# Minibinder edits against a putative nickel-responsive regulator

The target was a putative nickel-responsive regulator from the TACK group.

Target sequence: MPIISLSIPRELLYKIDRYIRERGYFSRSEMFRDAIRNLIEEAEYMSRERISSTIMITYDKDNLSVSKVISRLNHEYNDIIIESIHRHLGNEYCIDILIAEGERERIADLLRKVRGIHGVYHIKHMFIPLE

Starting binder: GESLLDNLEKVEVEKQEIEYNPNLLFFAFDLPYDGKDATIFLLYDKKTKKYHIAYYIDNEEVEFDEEEKKEIEEFIKKALKKVGIDLKGIF

Predicted structure:
């Protein structure tokens, strides 16, 4: 097993060690191997001509501005959005789940638009490997 | 503390098939947890056997490590079995 040496700024190293503890890793080496593997897999997935992505958007159920923007995005990107799921999340929140399948650049454009929505609580993005 | 399995009998399961990709199955699991509303999402591709899990308590996403992930997976398997769904080979 090859060995490499890394020079890491002290402030970043403190954050790394906190992350290791919070995520239950046994060592820095284990965390780095896992993190690099995930990064490489994401990069390889994003380089595919055709990918799948799932975008989860949480917001206040009474925020009509957010819901209107999401509706517009569903229409604008209906060529890649294969499913749009809207649910309540607890008593006061909504979650919209956009499942997209298509060209990498088109999905990246959608993601950029979603990240620009004002008033959301949280945005989660996941990749679903397709054939 | 309270475990997900302690509330298995109270879980409500929603299944949705994805019209444009029949290999994708979406599940939502709603249950009470620690006095709040918990929701677990499972997106499963039955062709590739890959899946994604997202877990929320109210509007907050819950981060989980590998041990916690296994507990969530066990809960999902039991919840699906409760409603007569067998996702062969999952987990």
């Amino acid at each position: 097993m090859p060995i490499i040496s890394l020079s890491i700024p002290r402030e970043l190293l403190y954050k790394i060690d906190r992350y290791i503890r919070e995520r239950g890793y046994f060592s820095r080496s284990e965390m780095f191997r896992d993190a690099i593997r995930n990064l490489i897999e994401e990069a390889e997935y994003m380089s595919r001509e055709r990918i799948s992505s799932t975008i989860m958007i949480t917001y206040d159920k009474d925020n009509l501005s957010v819901s209107k923007v999401i509706s517009r995005l569903n229409h604008e990107y209906n060529d890649i959005i294969i499913e749009s799921i809207h649910r309540h999340l607890g008593n006061e929140y909504c979650i919209d789940i956009l499942i997209a399948e298509g060209e990498r650049e088109r999905i990246a454009d959608l993601l950029r638009k979603v990240r620009g929505i004002h008033g959301v609580y949280h945005i989660k993005h996941m990749f679903i490997p397709l054939e | 503390g309270e475990s997900l399995l302690d509330n298995l009998e109270k879980v409500e399961v929603e299944k949705q098939e994805i019209e444009y990709n029949p290999n994708l199955l979406f599940f939502a699991f709603d249950l009470p947890y620690d006095g709040k509303d918990a929701t677990i999402f499972l997106l499963y591709d039955k062709k590739t056997k890959k899946y994604h899990i997202a877990y929320y308590i109210d509007n907050e996403e819950v981060e989980f490590d590998e041990e916690e992930k296994k507990e969530i997976e066990e809960f999902i398997k039991k919840a699906l079995k409760k409603v007569g769904i067998d996702l062969k080979g999952i987990f």

All structures here, and every gain, loss or tie in binding, were computational estimates rather than measurements.

## D37P and N59D

The starting binder served as the first parent sequence, the running best. Its strand residue D37 lay against target G90, and its loop residue N59 against target Y93. Set against the parent sequence, the D37P/N59D variant was predicted to bind far worse and could not be placed reliably. Proline may have disrupted the strand, or the new charge may have suited Y93 poorly.

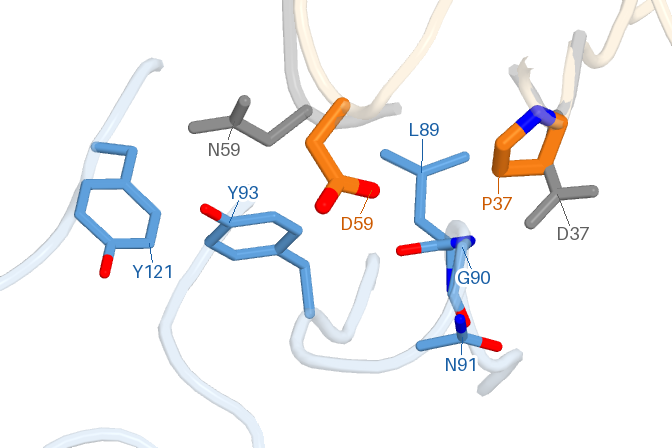
N59D and D37P laid onto the earlier pose near target G90 and Y93, with old side chains gray, new ones orange and target residues blue. Throughout, dashed lines are the polar contacts of just the one model drawn; the text counts only contacts that most of the models share.

## E61D

Binder loop residue E61 hydrogen-bonded to target H122 and formed a salt bridge with K124. According to the prediction, E61D bound better than the parent sequence, and it was carried forward. Aspartate kept the salt bridge and rested against H122 without the hydrogen bond. The shorter side chain may have paired the charges with less flexibility to lose.

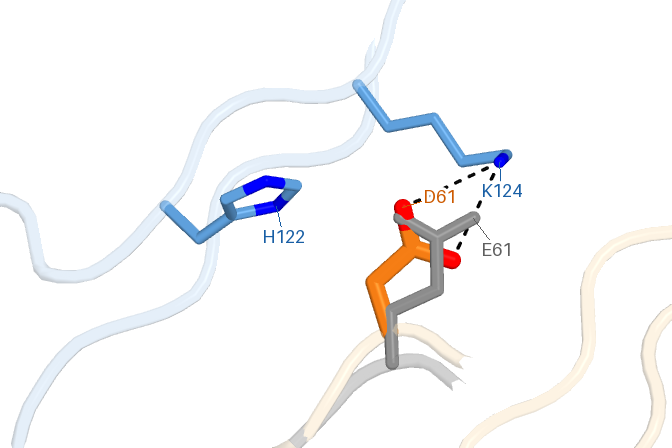
E61D beside target H122 and K124.

## I18M and L43F

Binder loop residue I18 contacted target I82 and E83, while strand residue L43 only grazed target T54 and I99. The computed binding verdict for I18M with L43F was an improvement, and both were kept.

F43 met target T54, M56 and I97, plausibly filling a largely nonpolar patch better than leucine. M18 lay against target E83 and I85, and the backbone of binder residues 19–21 gained hydrogen bonds to E83, while those from binder Q16 to E83 and N21 to target E101 disappeared. Neither edit could be credited alone.

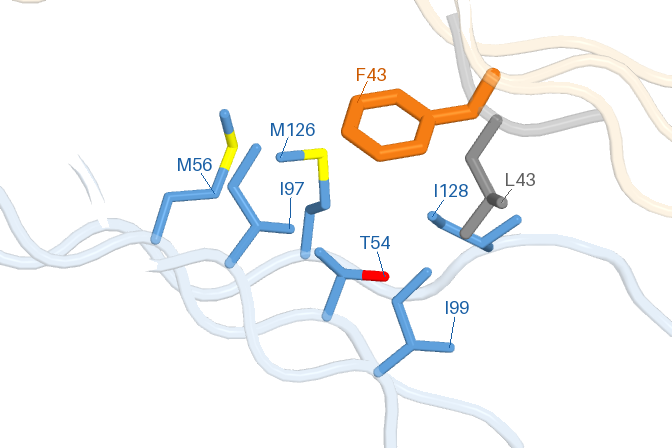
L43F among target T54, M56 and I97.

## Y20W and D30S

Binder Y20 touched target E83 and bonded to it through the backbone, and strand residue D30 formed a salt bridge with target R87. Compared with the parent sequence, Y20W/D30S was inferior in predicted binding. S30 had no lasting contact, W20 lay against target I82, and the loop's backbone bonds to E83 vanished. Either the lost charge pair or a loop displaced by tryptophan could have been responsible.

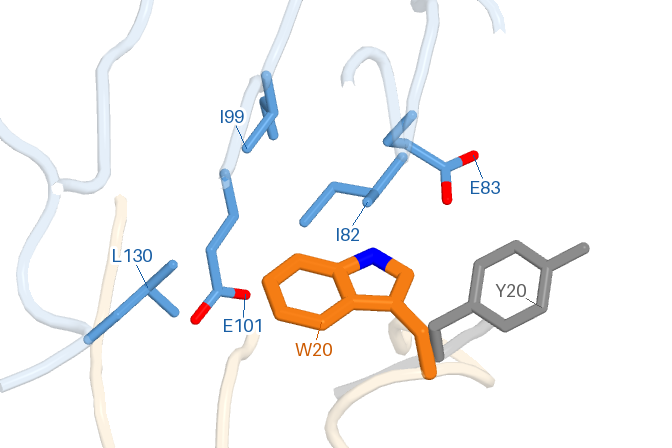
Y20W near target I82 and E83, with the old binder laid onto the new pose.

## M18A, E19D and T48R

These loop edits replaced binder M18, against target E83 and I85; E19, backbone-bonded to E83; and T48, against target E131. The prediction had the variant binding worse than the parent sequence. A18 no longer reached I85, D19 put negative charge near E83, and binder Y20 and N21 lost their backbone bonds. These costs apparently outweighed a new salt bridge from R48 to target E101.

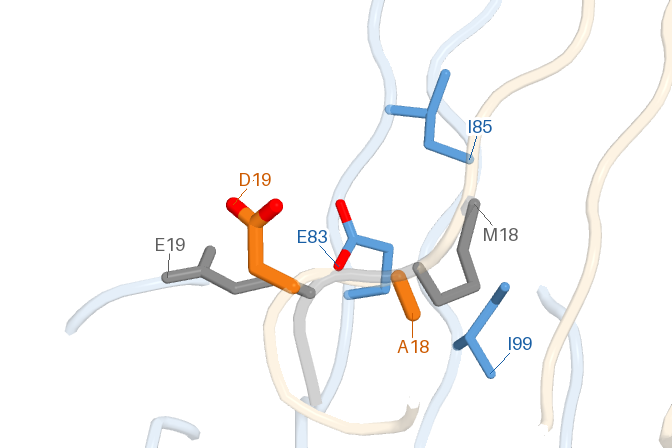
M18A and E19D near target E83 and I85.

## Q16Y

Binder Q16, on the first strand, only brushed target I85. Predicted binding held steady with Q16Y, and the parent sequence stayed. Tyrosine covered I85 and hydrogen-bonded to target R87, but binder M18 lost I85 and N21 lost its bond to target E83, suggesting an even trade.

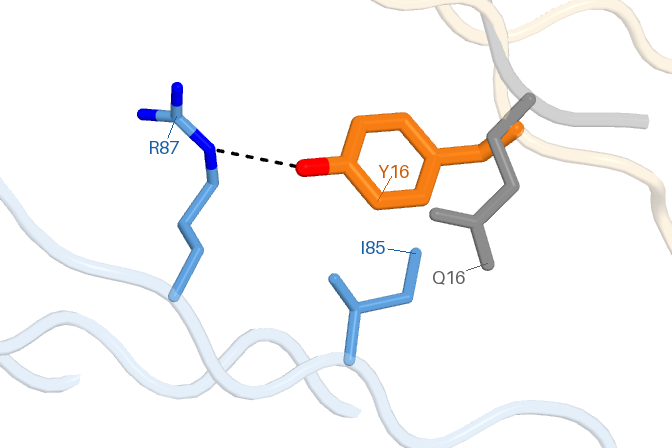
Q16Y beside target I85 and R87.

## Y20F, L24V and D61Y

Binder Y20 engaged target E83, strand residue L24 rested on target I99 and L130, and D61 paired with target K124. Measured against the parent sequence in the prediction, the Y20F/L24V/D61Y variant was far inferior, with no dependable placement. Valine may have been too short, or tyrosine too bulky at 61, but the causes could not be separated.

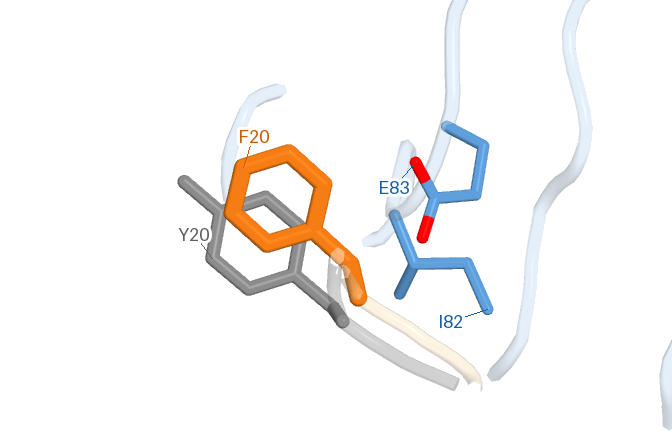
Y20F laid onto the earlier pose near target I82 and E83.

## Q16Y, H52M and N59A

Q16Y returned, beside target I85, with edits to binder H52, a strand residue against target M126, and N59, against target Y93 and Y121. According to the prediction, this variant bound better, and it became the parent sequence.

Y16 again engaged target I85 and R87. M52 reached both target M126 and I128, a nonpolar pair suited to methionine. A59 kept the aromatic neighbors, and binder D58 also met Y93. Since Q16Y alone had been neutral, the gain probably required at least one of the other edits.

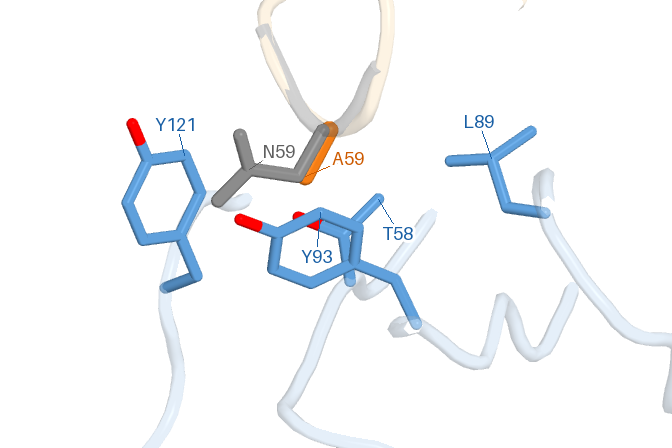
N59A near target Y93 and Y121, with the old binder laid onto the new pose.

## F43E and A54D

Binder F43 covered target T54, M56, I97 and I99, and strand residue A54 also touched M56. The computed verdict for F43E with A54D was much weaker binding, and no trustworthy complex emerged. Both edits pointed carboxylates at a hydrophobic surface, where shedding water was probably too costly.

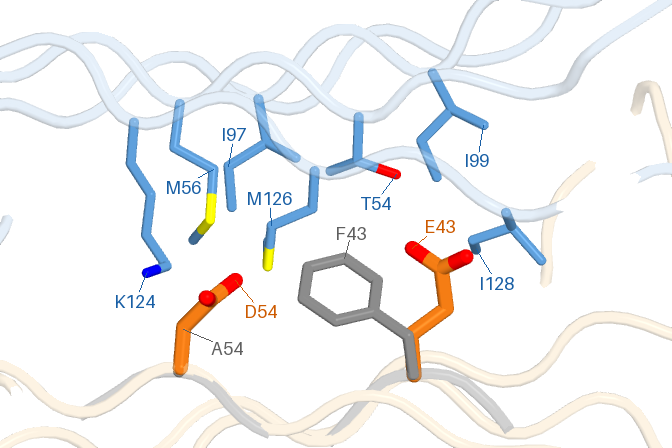
F43E and A54D laid onto the earlier pose near target M56, I97 and I99.

## Y16N, M18L and F26E

Binder Y16, M18 and strand residue F26 all touched target I85, with F26 also reaching I97. Set against the parent sequence, Y16N/M18L/F26E was predicted to bind far worse and lacked a credible pose. Glutamate facing isoleucines was a likely liability, though the other edits may have contributed.

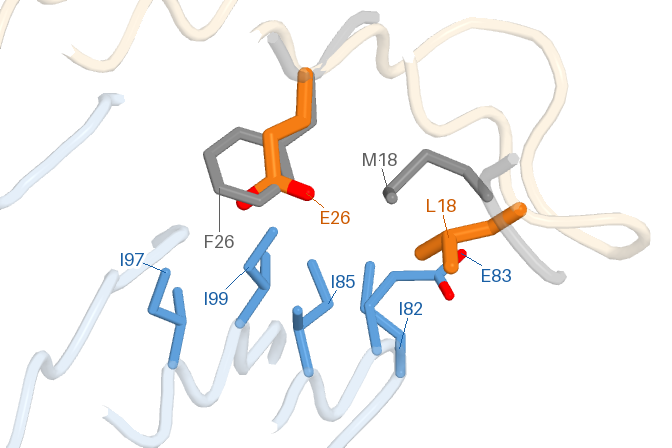
F26E and M18L laid onto the earlier pose near target E83, I85 and I97.

## D58M and D61P

Binder loop residue D58 leaned on target Y93, and D61 contacted target H122 and K124. The prediction showed D58M/D61P binding about as well as the parent sequence, which was retained. M58 still met Y93, while P61 touched only H122. The K124 salt bridge thus seemed dispensable, unless methionine or a stiffer loop compensated.

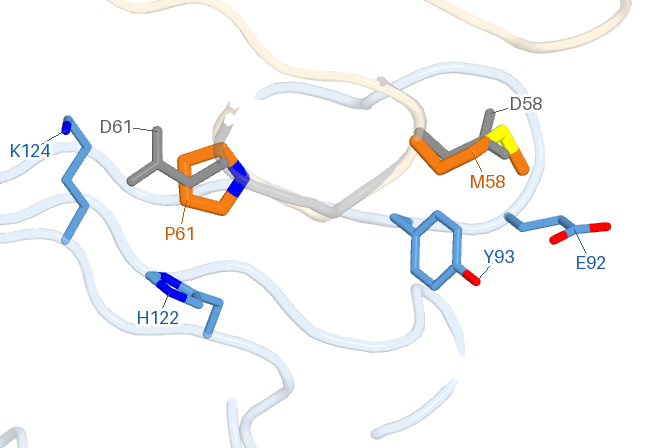
D61P and D58M near target Y93, H122 and K124.

## F26I, F41M and Y56V

These edits replaced aromatic residues on the binder's strands. F26 touched target I85 and I97; F41 spanned target M56, R87, L89, I95 and I97; and Y56 covered target M56, T58, L89 and I95. Predicted binding worsened sharply. Each replacement made only glancing contact, suggesting that nonpolar character was not enough without the rings' breadth.

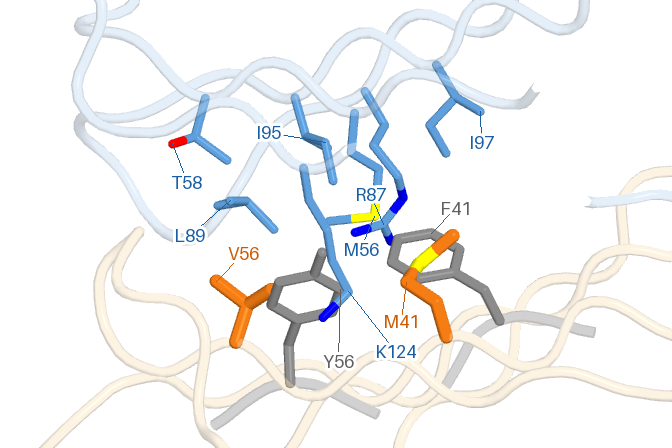
F41M and Y56V facing target M56, R87, L89 and I95.

## M18Y

Binder M18 lay against target E83 and I85. Next to the parent sequence, M18Y was inferior in modelled binding. Tyrosine traded I85 for target I99, binder Y20 and N21 lost their backbone bonds to E83, and Y16 lost its bond to target R87. The rigid ring probably shifted the loop.

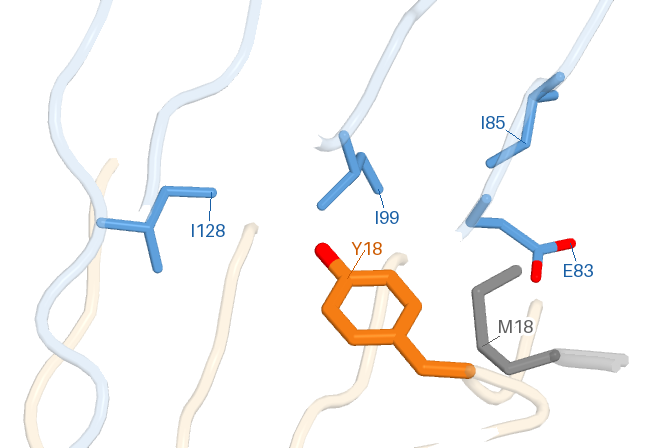
M18Y near target E83, I85 and I99.

## A28L and M52R

Binder strand residue A28 skimmed target R87, and M52 contacted target M126 and I128. According to the prediction, A28L/M52R bound far worse than the parent sequence. Yet L28 met R87, and R52 kept its neighbors while adding a salt bridge to target E41 and a bond to the F127 backbone. Binder Y20 and N21 lost their bonds to target E83, hinting at crowding, but the contacts did not explain so large a drop.

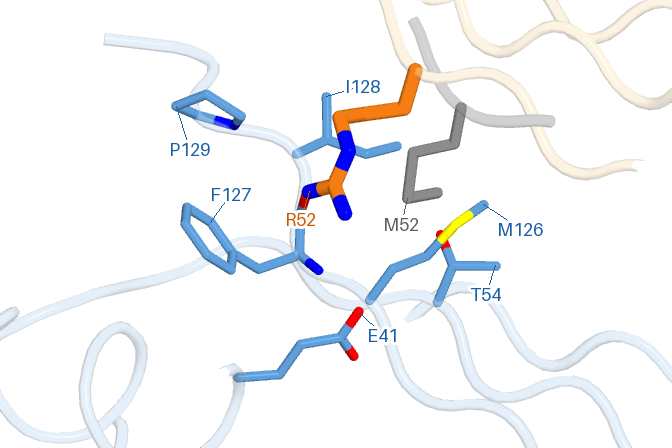
M52R near target E41, M126, F127 and I128.

## D58E

Binder D58 rested against target Y93. The computed verdict for D58E was no real change, so aspartate stayed. Glutamate made the same contact, as methionine had, suggesting a tolerant position.

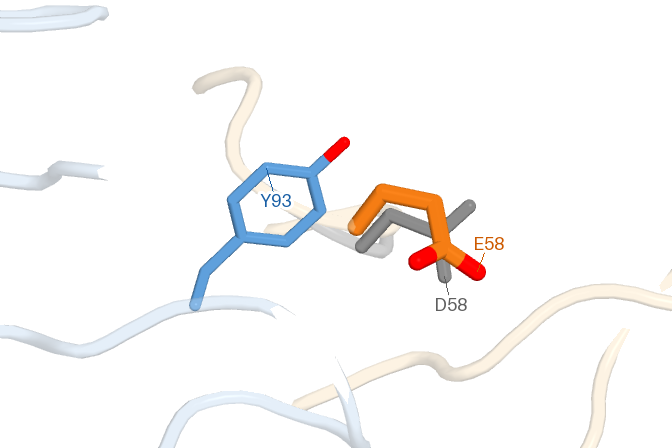
D58E beside target Y93.

## F26V and D45G

Binder F26 touched target I85 and I97, whereas strand residue D45 had no persistent target contact. Set against the parent sequence, F26V/D45G was superior in predicted binding and replaced it.

V26 kept only I85, and G45 grazed target L130. Binder F43 gained target M126, and T48 gained L130. The smaller residues may have let the sheet settle closer, though neither was tested alone. The result also pointed to F41M or Y56V, more than the missing ring at 26, in the earlier aromatic variant's decline.

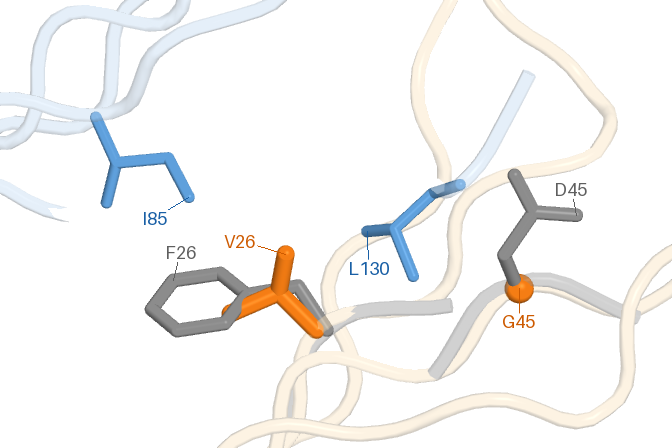
F26V and D45G near target I85 and L130, with the old binder laid onto the new pose.

## E19Y and L24Q

Binder E19 bonded through its backbone to target E83, and L24 contacted target I99 and L130. The prediction had E19Y/L24Q binding far worse than the parent sequence, with its placement uncertain. Polar glutamine probably suited that hydrophobic spot poorly. Both variants altering L24 fared badly, although each carried other edits.

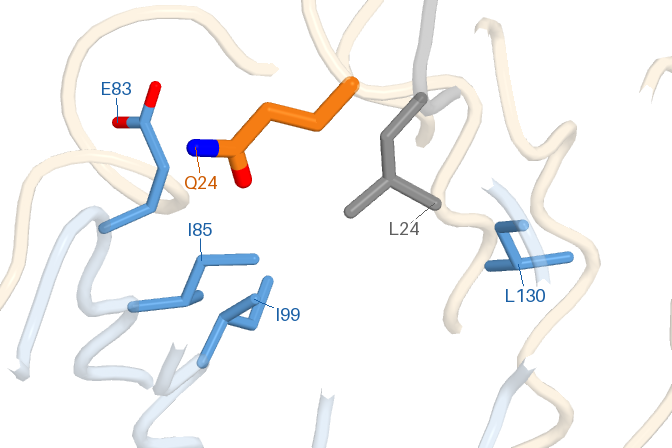
L24Q laid onto the earlier pose near target I99 and L130.

## Y20E

Binder Y20 lay against target I82 and E83. Predicted binding was essentially unchanged by Y20E, which was not adopted. E20 made no lasting contact and binder E19 lost its bond to E83, but new bonds from binder N23 and T48 to the target backbone at L130 and P129 may have compensated.

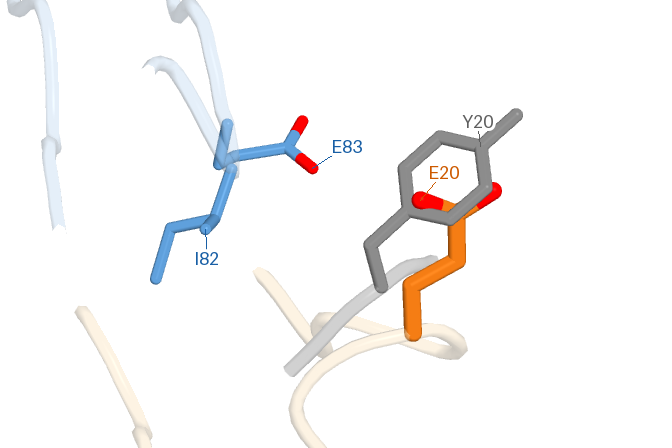
Y20E near target I82 and E83.

## Y20D, M52Y and Y55F

Binder Y20 contacted target I82 and E83, M52 contacted target M126 and I128, and strand residue Y55 had no stable partner. In predicted binding, this variant was indistinguishable from the parent sequence, which stood. D20 hardly reached E83, and F55 stayed off the target. Y52 kept methionine's contacts and hydrogen-bonded to target K124, perhaps offsetting the loss at 20.

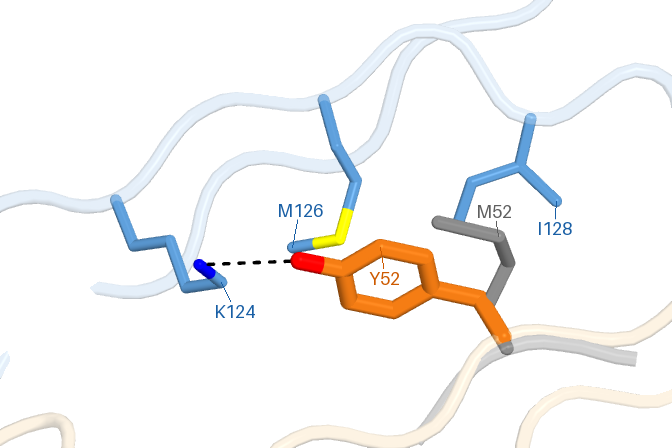
M52Y beside target K124, M126 and I128.

## The final design

The best design was the F26V/D45G variant, which also carried Q16Y, I18M, L43F, H52M, N59A and E61D. It was predicted to bind far better than the starting binder, with a confidently modelled interface.

Final binder: GESLLDNLEKVEVEKYEMEYNPNLLVFAFDLPYDGKDATIFLFYGKKTKKYMIAYYIDAEDVEFDEEEKKEIEEFIKKALKKVGIDLKGIF

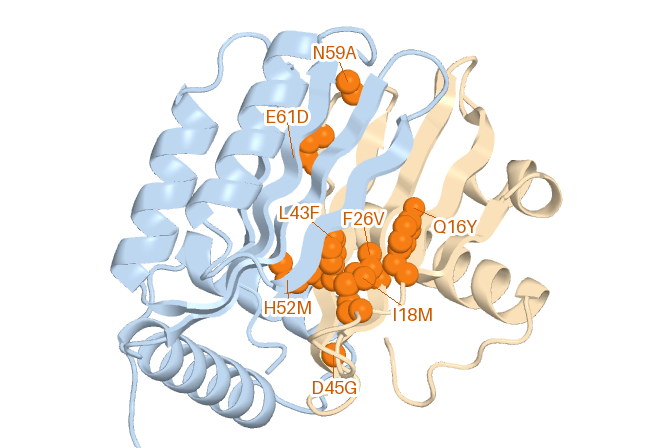
The final complex, with the target pale blue, the binder pale orange and side chains that differ from the start as orange spheres.

## What the target wants

The predictions favored broad nonpolar cover of the target's sheet around M56, L89, I95 and I97, supplied by aromatics at binder 41, 43 and 56 and alanine at 54. Around that center, they favored leucine at 24 against target I99 and L130, and methionine at 52 against target M126 and I128, with tyrosine also tolerated there. Small residues at 26, 45 and 59 accompanied gains, though always alongside other edits.

At the edges, methionine at binder 18 outperformed tyrosine and went with backbone bonding from residues 19–21 to target E83. Binder E14, Y16 and D30 supplied polar partners for target R87, and aspartate was preferred to glutamate at 61, beside target K124. Position 58 was permissive, and 20 accepted acidic residues.

The predictions argued against acids at binder 26, 43 or 54, against shrinking the rings at 41 and 56 together, and against added bulk that might displace the loop beside target E83. New salt bridges did not rescue variants that had disturbed that loop.